Student: The target is a sensor histidine kinase from Selenomonadaceae, possibly a single domain of it.

Target sequence: DEEEVVYRVVQEGITNANRHGHAERQTITITVEQGKIYLLLYDDGEGAPVDAHGRVKEGFGLKHMKVRVGLLHGSVDYESGQAIGTRGFSLNVIIPERKDAEDFERKDR

Starting nanobody, numbered sequentially: DVQLVESGGGLVQPGGSLRLSCAASESPLGFYIIAWYRQGPGEQRELVAVIPPDDVPEYADSVKGRFTISRDNAKNMVYLLMSNLRPEDTAVYYCNRSRNGPWGQGTQVTVSS

The two are predicted to dock like this:
């Protein structure tokens, strides 16, 4: 359900802040607008390493998160500050409210 | 949002001020690392200022003390207040979530006597 997925996203975000280097602060924001749940997890650490194109290599945790969020017809977006030469890592998850997710699933089945 | 829209540029005398605006129609800008960039004539695009979701901004050395980046979450806007403008600040200014995302048309700032 939505609550368990939110919990897992927050848990993964905390784990990533530790793995990406020594964040001093982490910001967690949850907003519900227009039938959607928006989650932001931002840490002021070093950020995830990026390739020459500014893209983060997805680890196991991010891939798992995409699967869990995808079961609720949500989306996962993340950006490393290293892509623009600054610090930080942002993880943005959008999850449709339970009513919208249930309707979408029924139509697909 | 895929593309952010810049506005507020213009012609100004040295020492003058302008406030640039960065707007999005969908996603809350407060959830993202937002940056202003500029590209002067014959120059590469350079990072000017960054405002991350924790509201602790960073600035290029060339603009520290003169430019202020800020965010108004109620209006879903990011601003760049430029003070004590110099001719070398002449450029097209862009805002973006990512250096690799789609660029808007930018807003021209011209500092000339």
């Amino acid at each position: 359900d939505e609550e368990e997925v939110v919990y897992r996203v927050v848990q993964e975000g905390i784990t990533n802040a530790n793995r990406h280097g020594h964040a001093e602060r982490q910001t967690i924001t949850i907003t519900v607008e227009q039938g959607k749940i928006y989650l932001l997890l931002y840490d002021d650490g070093e950020g995830a390493p990026v390739d020459a194109h500014g893209r983060v290599k997805e680890g196991f945790g991010l891939k798992h998160m995409k699967v869990r969020v995808g079961l609720l017809h949500g989306s996962v977006d993340y950006e490393s500050g290293q892509a623009i030469g600054t610090r930080g890592f942002s993880l943005n998850v959008i999850i449709p409210e339970r009513k919208d997710a249930e309707d979408f699933e029924r139509k697909d089945r | 949002d895929v593309q952010l829209v810049e506005s507020g540029g213009g012609l100004v005398q040295p020492g003058g001020s302008l406030r640039l605006s960065c707007a999005a129609s969908e996603s809350p800008l407060g959830f993202y690392i937002i940056a202003w960039y500029r590209q002067g004539p014959g120059e590469q695009r350079e990072l000017v200022a960054v405002i991350p979701p924790d509201d602790v901004p960073e600035y290029a050395d060339s603009v520290k003390g003169r430019f202020t980046i800020s965010r108004d979450n109620a209006k879903n806007m990011v601003y760049l207040l430029m003070s004590n403008l110099r001719p070398e600040d002449t450029a097209v200014y862009y805002c973006n979530r990512s250096r690799n995302g789609p660029w808007g048309q930018g807003t021209q700032v011209t500092v000339s006597s």

Tutor: All structures and binding outcomes here are computed, and none is measured.

Student: What happens with tyrosine 32 to histidine in CDR1 and valine 56 to alanine in CDR2?

Tutor: This mutant ranks lower, so the starting design remains the baseline. His32 keeps tyrosine's contact with target Asn92 and adds a hydrogen bond, but binder Phe31 loses target Tyr38. Ala56 gives up a faint contact with target Arg25. The lost aromatic packing may outweigh the new bond.

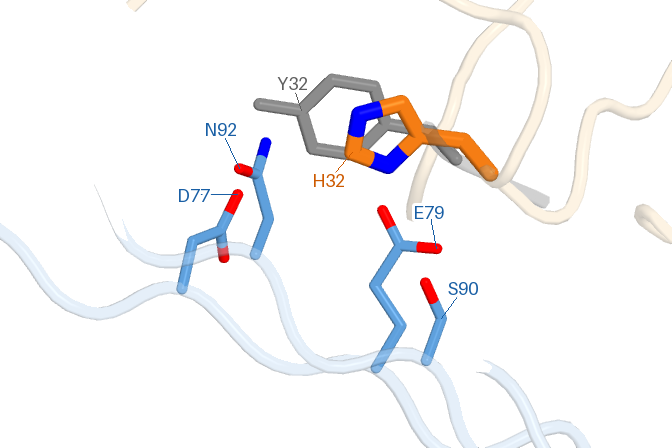
Tyrosine 32 to histidine near target Glu79 and Asn92, with the old side chain gray, the new one orange and target residues blue. In every panel, a dashed line is a polar contact in that particular model; the discussion ignores those that don't recur across predictions.

Student: And proline 28 to lysine in CDR1, with valine 56 to threonine?

Tutor: That is a better predicted binder and becomes the baseline. Proline had no lasting contact, whereas positively charged Lys28 forms a salt bridge with target Glu33. Threonine, valine's size but with a hydroxyl, hydrogen-bonds to target Arg87. Either could explain the gain.

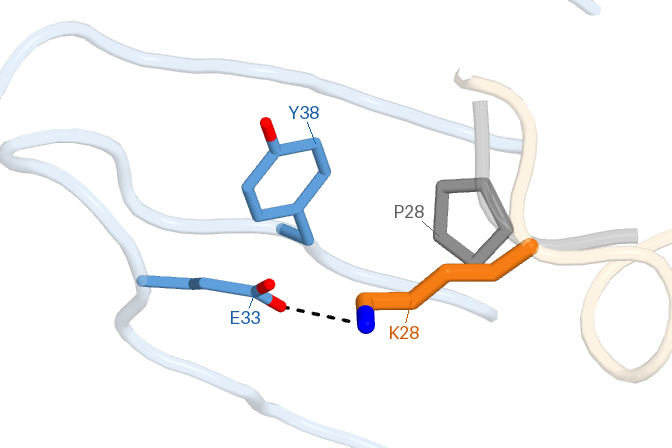
Proline 28 to lysine, with target Glu33 and Tyr38.

Student: What about proline 52 to isoleucine in CDR2 and arginine 99 to tyrosine in CDR3?

Tutor: The mutant ranks far lower. Pro52 rested on target Tyr42, while Arg99 lay against target Ile84 and hydrogen-bonded to the backbone of Ala83. The model finds no reliable placement for this mutant, so there are no new contacts to interpret.

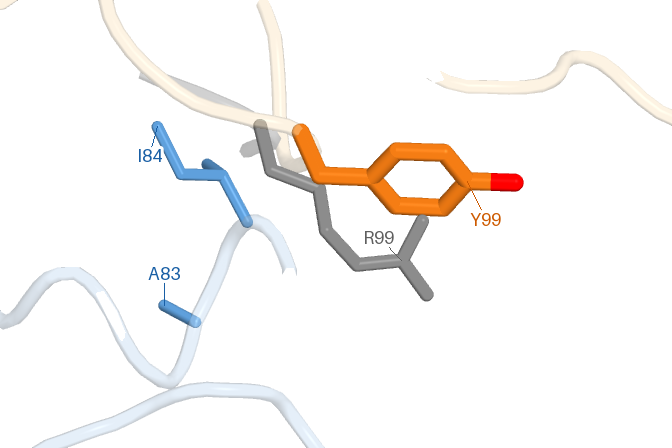
Arginine 99 to tyrosine laid onto the earlier pose, with target Ala83 and Ile84.

Student: Suppose we change tyrosine 32 to serine and, in CDR2, aspartate 54 to asparagine?

Tutor: It is predicted to bind far worse. Ser32 trades packing against target Asn92 for a hydrogen bond to Glu79. Asn54 removes a negative charge near target Asp44 but no longer sits on Tyr42. Binder Phe31 also loses target Tyr38 and Thr56 its bond, so relieving repulsion apparently cannot compensate.

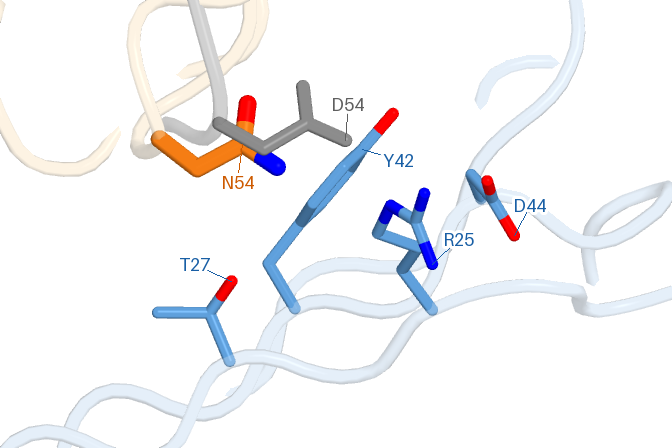
Aspartate 54 to asparagine, with target Thr27, Tyr42 and Asp44.

Student: How do lysine 28 to isoleucine and proline 52 to phenylalanine fare?

Tutor: They give a much poorer predicted binder. Ile28 leans on target Tyr38 but cannot form the salt bridge to Glu33. Phe52 extends beyond target Tyr42 to Thr86 and Arg87, while binder Ile33 loses Tyr42 and Thr56 its hydrogen bond. The missing salt bridge is one plausible cause.

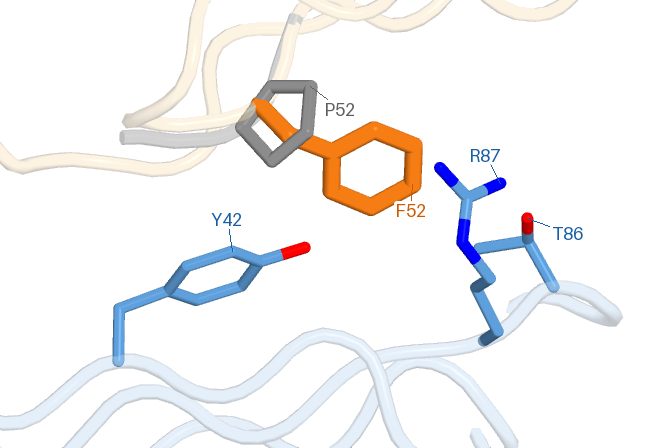
Proline 52 to phenylalanine, with target Tyr42, Thr86 and Arg87.

Student: Take threonine 56 to asparagine, plus serine 98 to lysine and asparagine 100 to proline in CDR3.

Tutor: This ranks far below the baseline. Lys98 makes fuller contact with target Glu79 than serine did, though without a salt bridge, and Pro100 swaps one glancing contact for another. Asn56 loses the bond to target Arg87, and binder Phe31 leaves Tyr38, both probably at a cost.

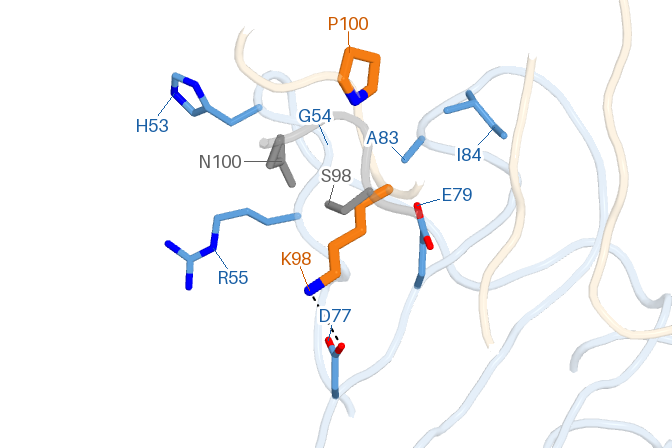
Serine 98 to lysine and asparagine 100 to proline, with target His53, Gly54, Glu79 and Ala83.

Student: What of phenylalanine 31 to leucine in CDR1 and arginine 97 to lysine in CDR3?

Tutor: The mutant is predicted to bind worse. Lys97 preserves the salt bridge to target Asp77. Leu31 keeps target Leu40 and the backbone bond to Asn92, but misses Thr29 and Tyr38, suggesting that leucine covers this strand surface less well than a flat ring.

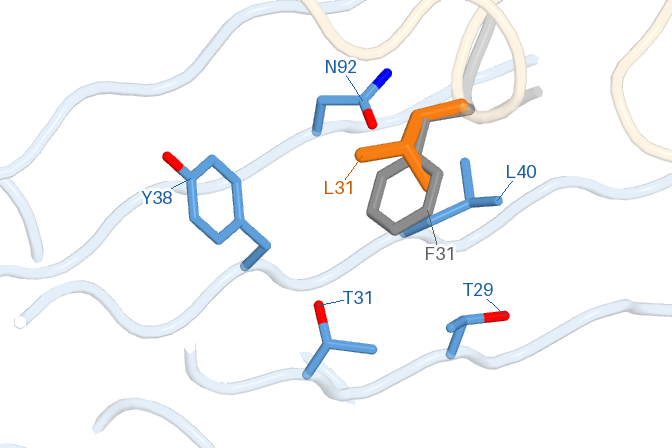
Phenylalanine 31 to leucine, with target Thr29, Tyr38 and Leu40.

Student: And phenylalanine 31 to leucine with arginine 99 to glycine?

Tutor: That also ranks lower. Leu31 again misses target Thr29 and Tyr38, and Gly99, lacking a side chain, loses the Ala83 bond and only grazes Ile84. New contacts with target Glu79 and Ser90 seem insufficient to make up for this.

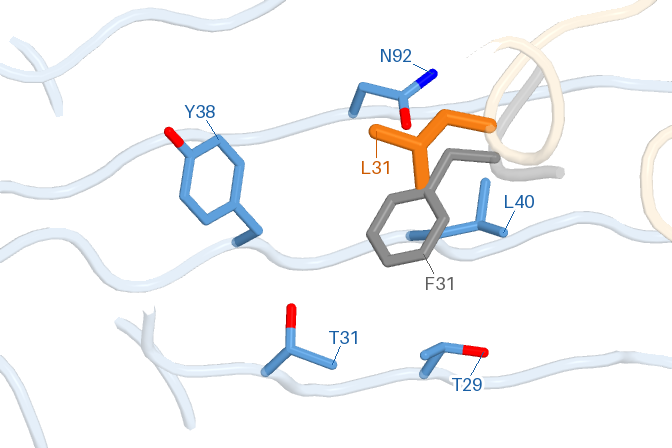
Phenylalanine 31 to leucine, with target Tyr38, Leu40 and Asn92.

Student: Within CDR2, what do valine 50 to histidine and glutamate 58 to serine do?

Tutor: They make a poorer predicted binder. His50 nestles against target Thr86 and hydrogen-bonds to it, where valine hardly reached. But short, neutral Ser58 loses glutamate's bond to Thr86 and salt bridge to Arg87, and binder Thr56 releases Arg87 too. That target loop appears to favor an acidic partner.

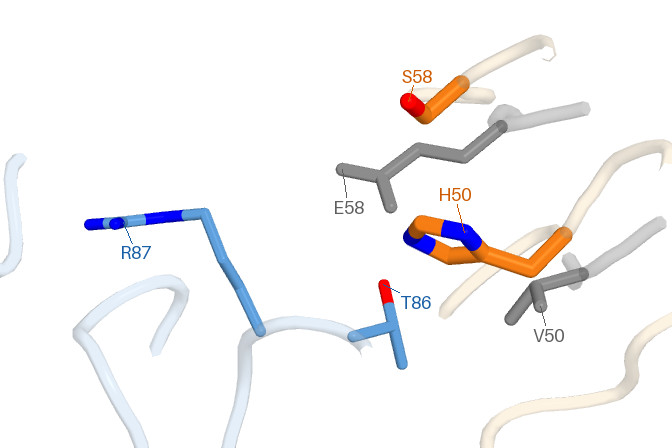
Valine 50 to histidine and glutamate 58 to serine, with target Thr86 and Arg87.

Student: Consider aspartate 54 to leucine, glutamate 58 to glycine and arginine 99 to serine.

Tutor: The mutant ranks far lower, and its position on the target is uncertain. The replaced side chains engaged target Tyr42, the Thr86–Arg87 loop and helical Ala83 and Ile84, respectively. Disturbing them together may be too much, but no single edit can be blamed.

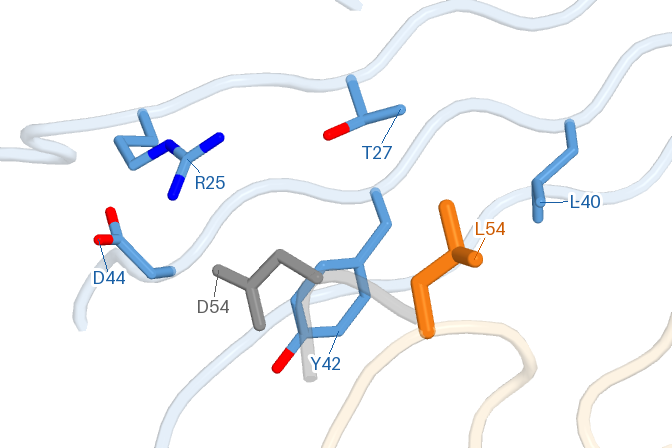
Aspartate 54 to leucine, with target Leu40, Tyr42 and Asp44.

Student: In CDR1, what about lysine 28 to isoleucine with isoleucine 33 to asparagine?

Tutor: It is predicted to bind far worse, with no dependable pose. Ile33 lay against target Tyr42, Ile84 and Ser90, a largely nonpolar setting that probably suits asparagine poorly. The charge pairing with target Glu33 is also removed.

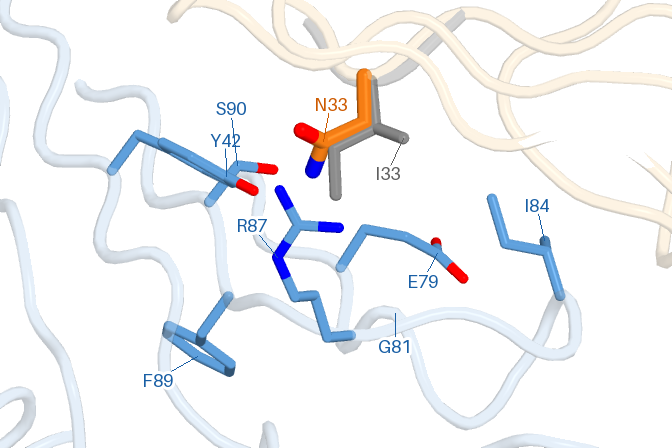
Isoleucine 33 to asparagine laid onto the earlier pose, with target Tyr42, Ile84 and Ser90.

Student: And phenylalanine 31 to tryptophan with tyrosine 32 to asparagine?

Tutor: This ranks about level with the baseline, which stays. Trp31 keeps target Tyr38 and Leu40, loses Thr29 and adds Leu39, its backbone bond moving from Asn92 to Ser90. Asn32 shifts from target Asn92 to Glu79. A larger ring seems tolerable in this pairing.

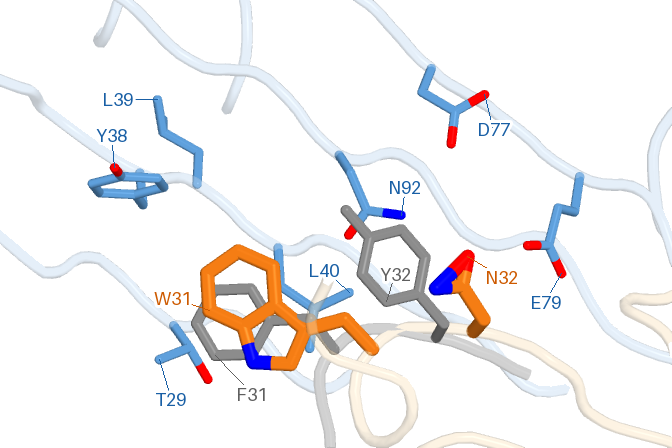
Phenylalanine 31 to tryptophan and tyrosine 32 to asparagine, with target Tyr38, Leu40, Glu79 and Asn92.

Student: What follows from tyrosine 32 to arginine, proline 53 to isoleucine in CDR2, and threonine 56 to lysine?

Tutor: A much poorer predicted binder, in a shifted pose. Arg32 moves from target Asn92 to Tyr42 and Glu79, Ile53 leaves Leu40 for Asp43 and Asp44 while keeping Tyr42, and Lys56 loses Arg87, perhaps through charge repulsion. Binder Phe31 comes away from target Thr29, Tyr38 and Leu40.

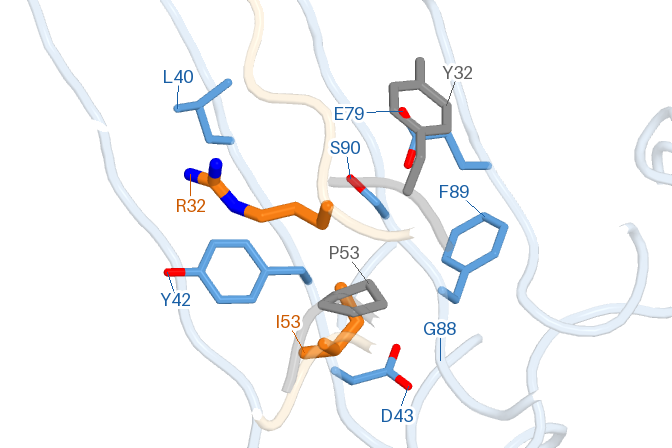
Proline 53 to isoleucine and tyrosine 32 to arginine, with target Leu40, Tyr42 and Glu79 and the old binder laid onto the new pose.

Student: How about proline 52 to isoleucine, arginine 97 to glutamine and arginine 99 to phenylalanine?

Tutor: The mutant ranks far lower and cannot be placed with confidence. Neutral glutamine cannot keep the salt bridge to target Asp77. Both mutants with Ile52 lack a reliable pose, so its branched side chain may fit badly by target Tyr42, though both also replace Arg99.

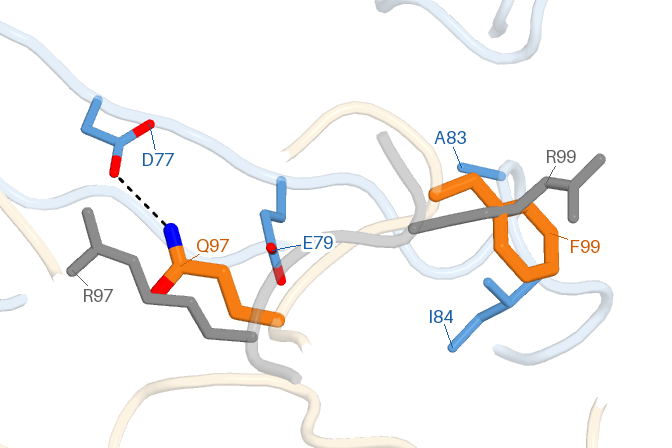
Arginine 99 to phenylalanine and arginine 97 to glutamine, with target Asp77, Glu79, Ala83 and Ile84.

Student: What about phenylalanine 31 to histidine with proline 52 to phenylalanine?

Tutor: This is predicted to bind better and becomes the baseline. His31 gives up target Thr29 and Tyr38 but keeps Leu40, adding a side-chain bond to Asn92 and a backbone bond to Ser90. Phe52 again spans target Tyr42, Thr86 and Arg87, although Thr56 loses its bond. Its earlier poor showing may therefore reflect the accompanying Ile28.

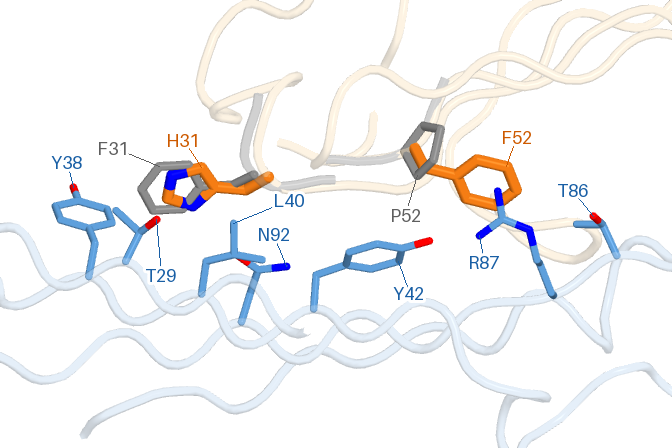
Phenylalanine 31 to histidine and proline 52 to phenylalanine, with target Leu40, Tyr42, Thr86, Arg87 and Asn92.

Student: And histidine 31 to phenylalanine with arginine 99 to tyrosine?

Tutor: That ranks lower. Phe31 regains target Thr29 and Tyr38 but lacks histidine's side-chain bond to Asn92. Arg99 only skims target Ile84 in this baseline, and Tyr99 lies instead against His53, Gly54 and Ala83. The contacts do not clearly explain the drop.

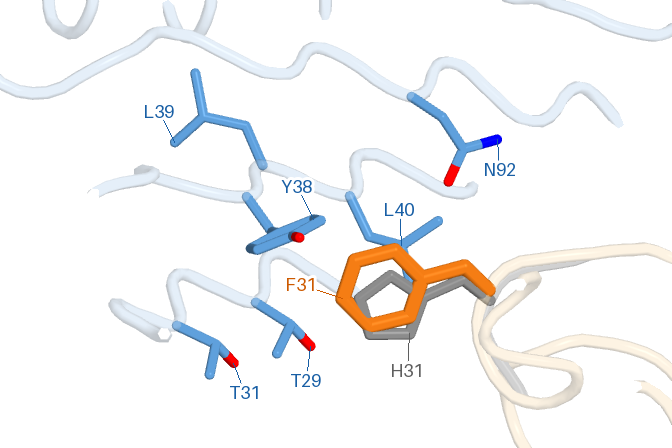
Histidine 31 to phenylalanine, with target Thr29, Tyr38, Leu40 and Asn92.

Student: What about histidine 31 to phenylalanine and arginine 99 to tyrosine, plus proline 57 to isoleucine in CDR2?

Tutor: It is a better predicted binder and becomes the baseline. Phe31 covers target Thr29, Tyr38 and Leu40, Tyr99 and framework Tyr37 settle against target Ile84, and Thr56 regains Arg87. Only Ile57 separates this from the previous mutant, yet neither it nor proline holds a target contact. Its effect is presumably indirect, perhaps through loop shape.

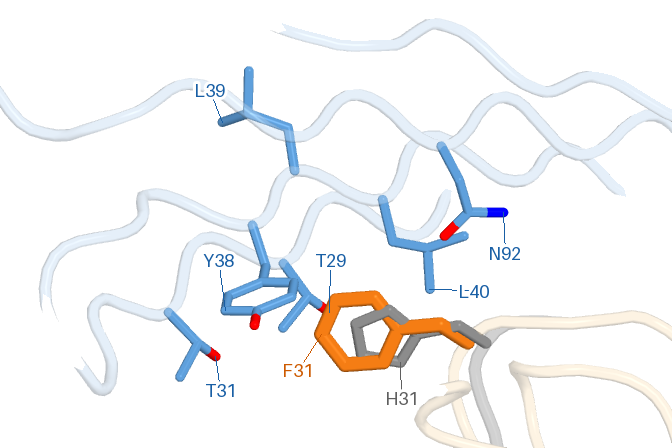
Histidine 31 to phenylalanine, with target Thr29, Tyr38 and Leu40.

Student: Which design is best overall?

Tutor: That last mutant, which carries Lys28, Phe52, Thr56, Ile57 and Tyr99. It ranks far above the start, with a confidently modelled interface.

Final sequence: DVQLVESGGGLVQPGGSLRLSCAASESKLGFYIIAWYRQGPGEQRELVAVIFPDDTIEYADSVKGRFTISRDNAKNMVYLLMSNLRPEDTAVYYCNRSYNGPWGQGTQVTVSS

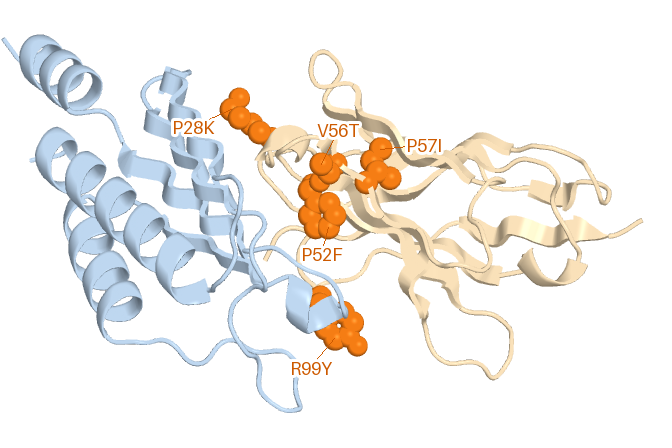
The final complex, with the target pale blue, the binder pale orange and side chains that differ from the start as orange spheres.

Student: So what does this target want from a binder?

Tutor: The predictions favor ring-bearing and nonpolar side chains on its strands: an aromatic at binder position 31 over target Leu40, with Ile33, Phe52 and Pro53 around target Tyr42. They also favor complementary charges, with binder Lys28 facing Glu33, Arg97 facing Asp77, and Glu58 facing Arg87, supported by Thr56's hydroxyl. Tyr99 suits target Ile84 when accompanied by Ile57.

They disfavor removing those charges, or using leucine at 31, asparagine at 33 or isoleucine at 52. Replacing Asp54 also fares poorly, despite the like charge nearby. Since these edits come in combinations, most single-position preferences remain inferences.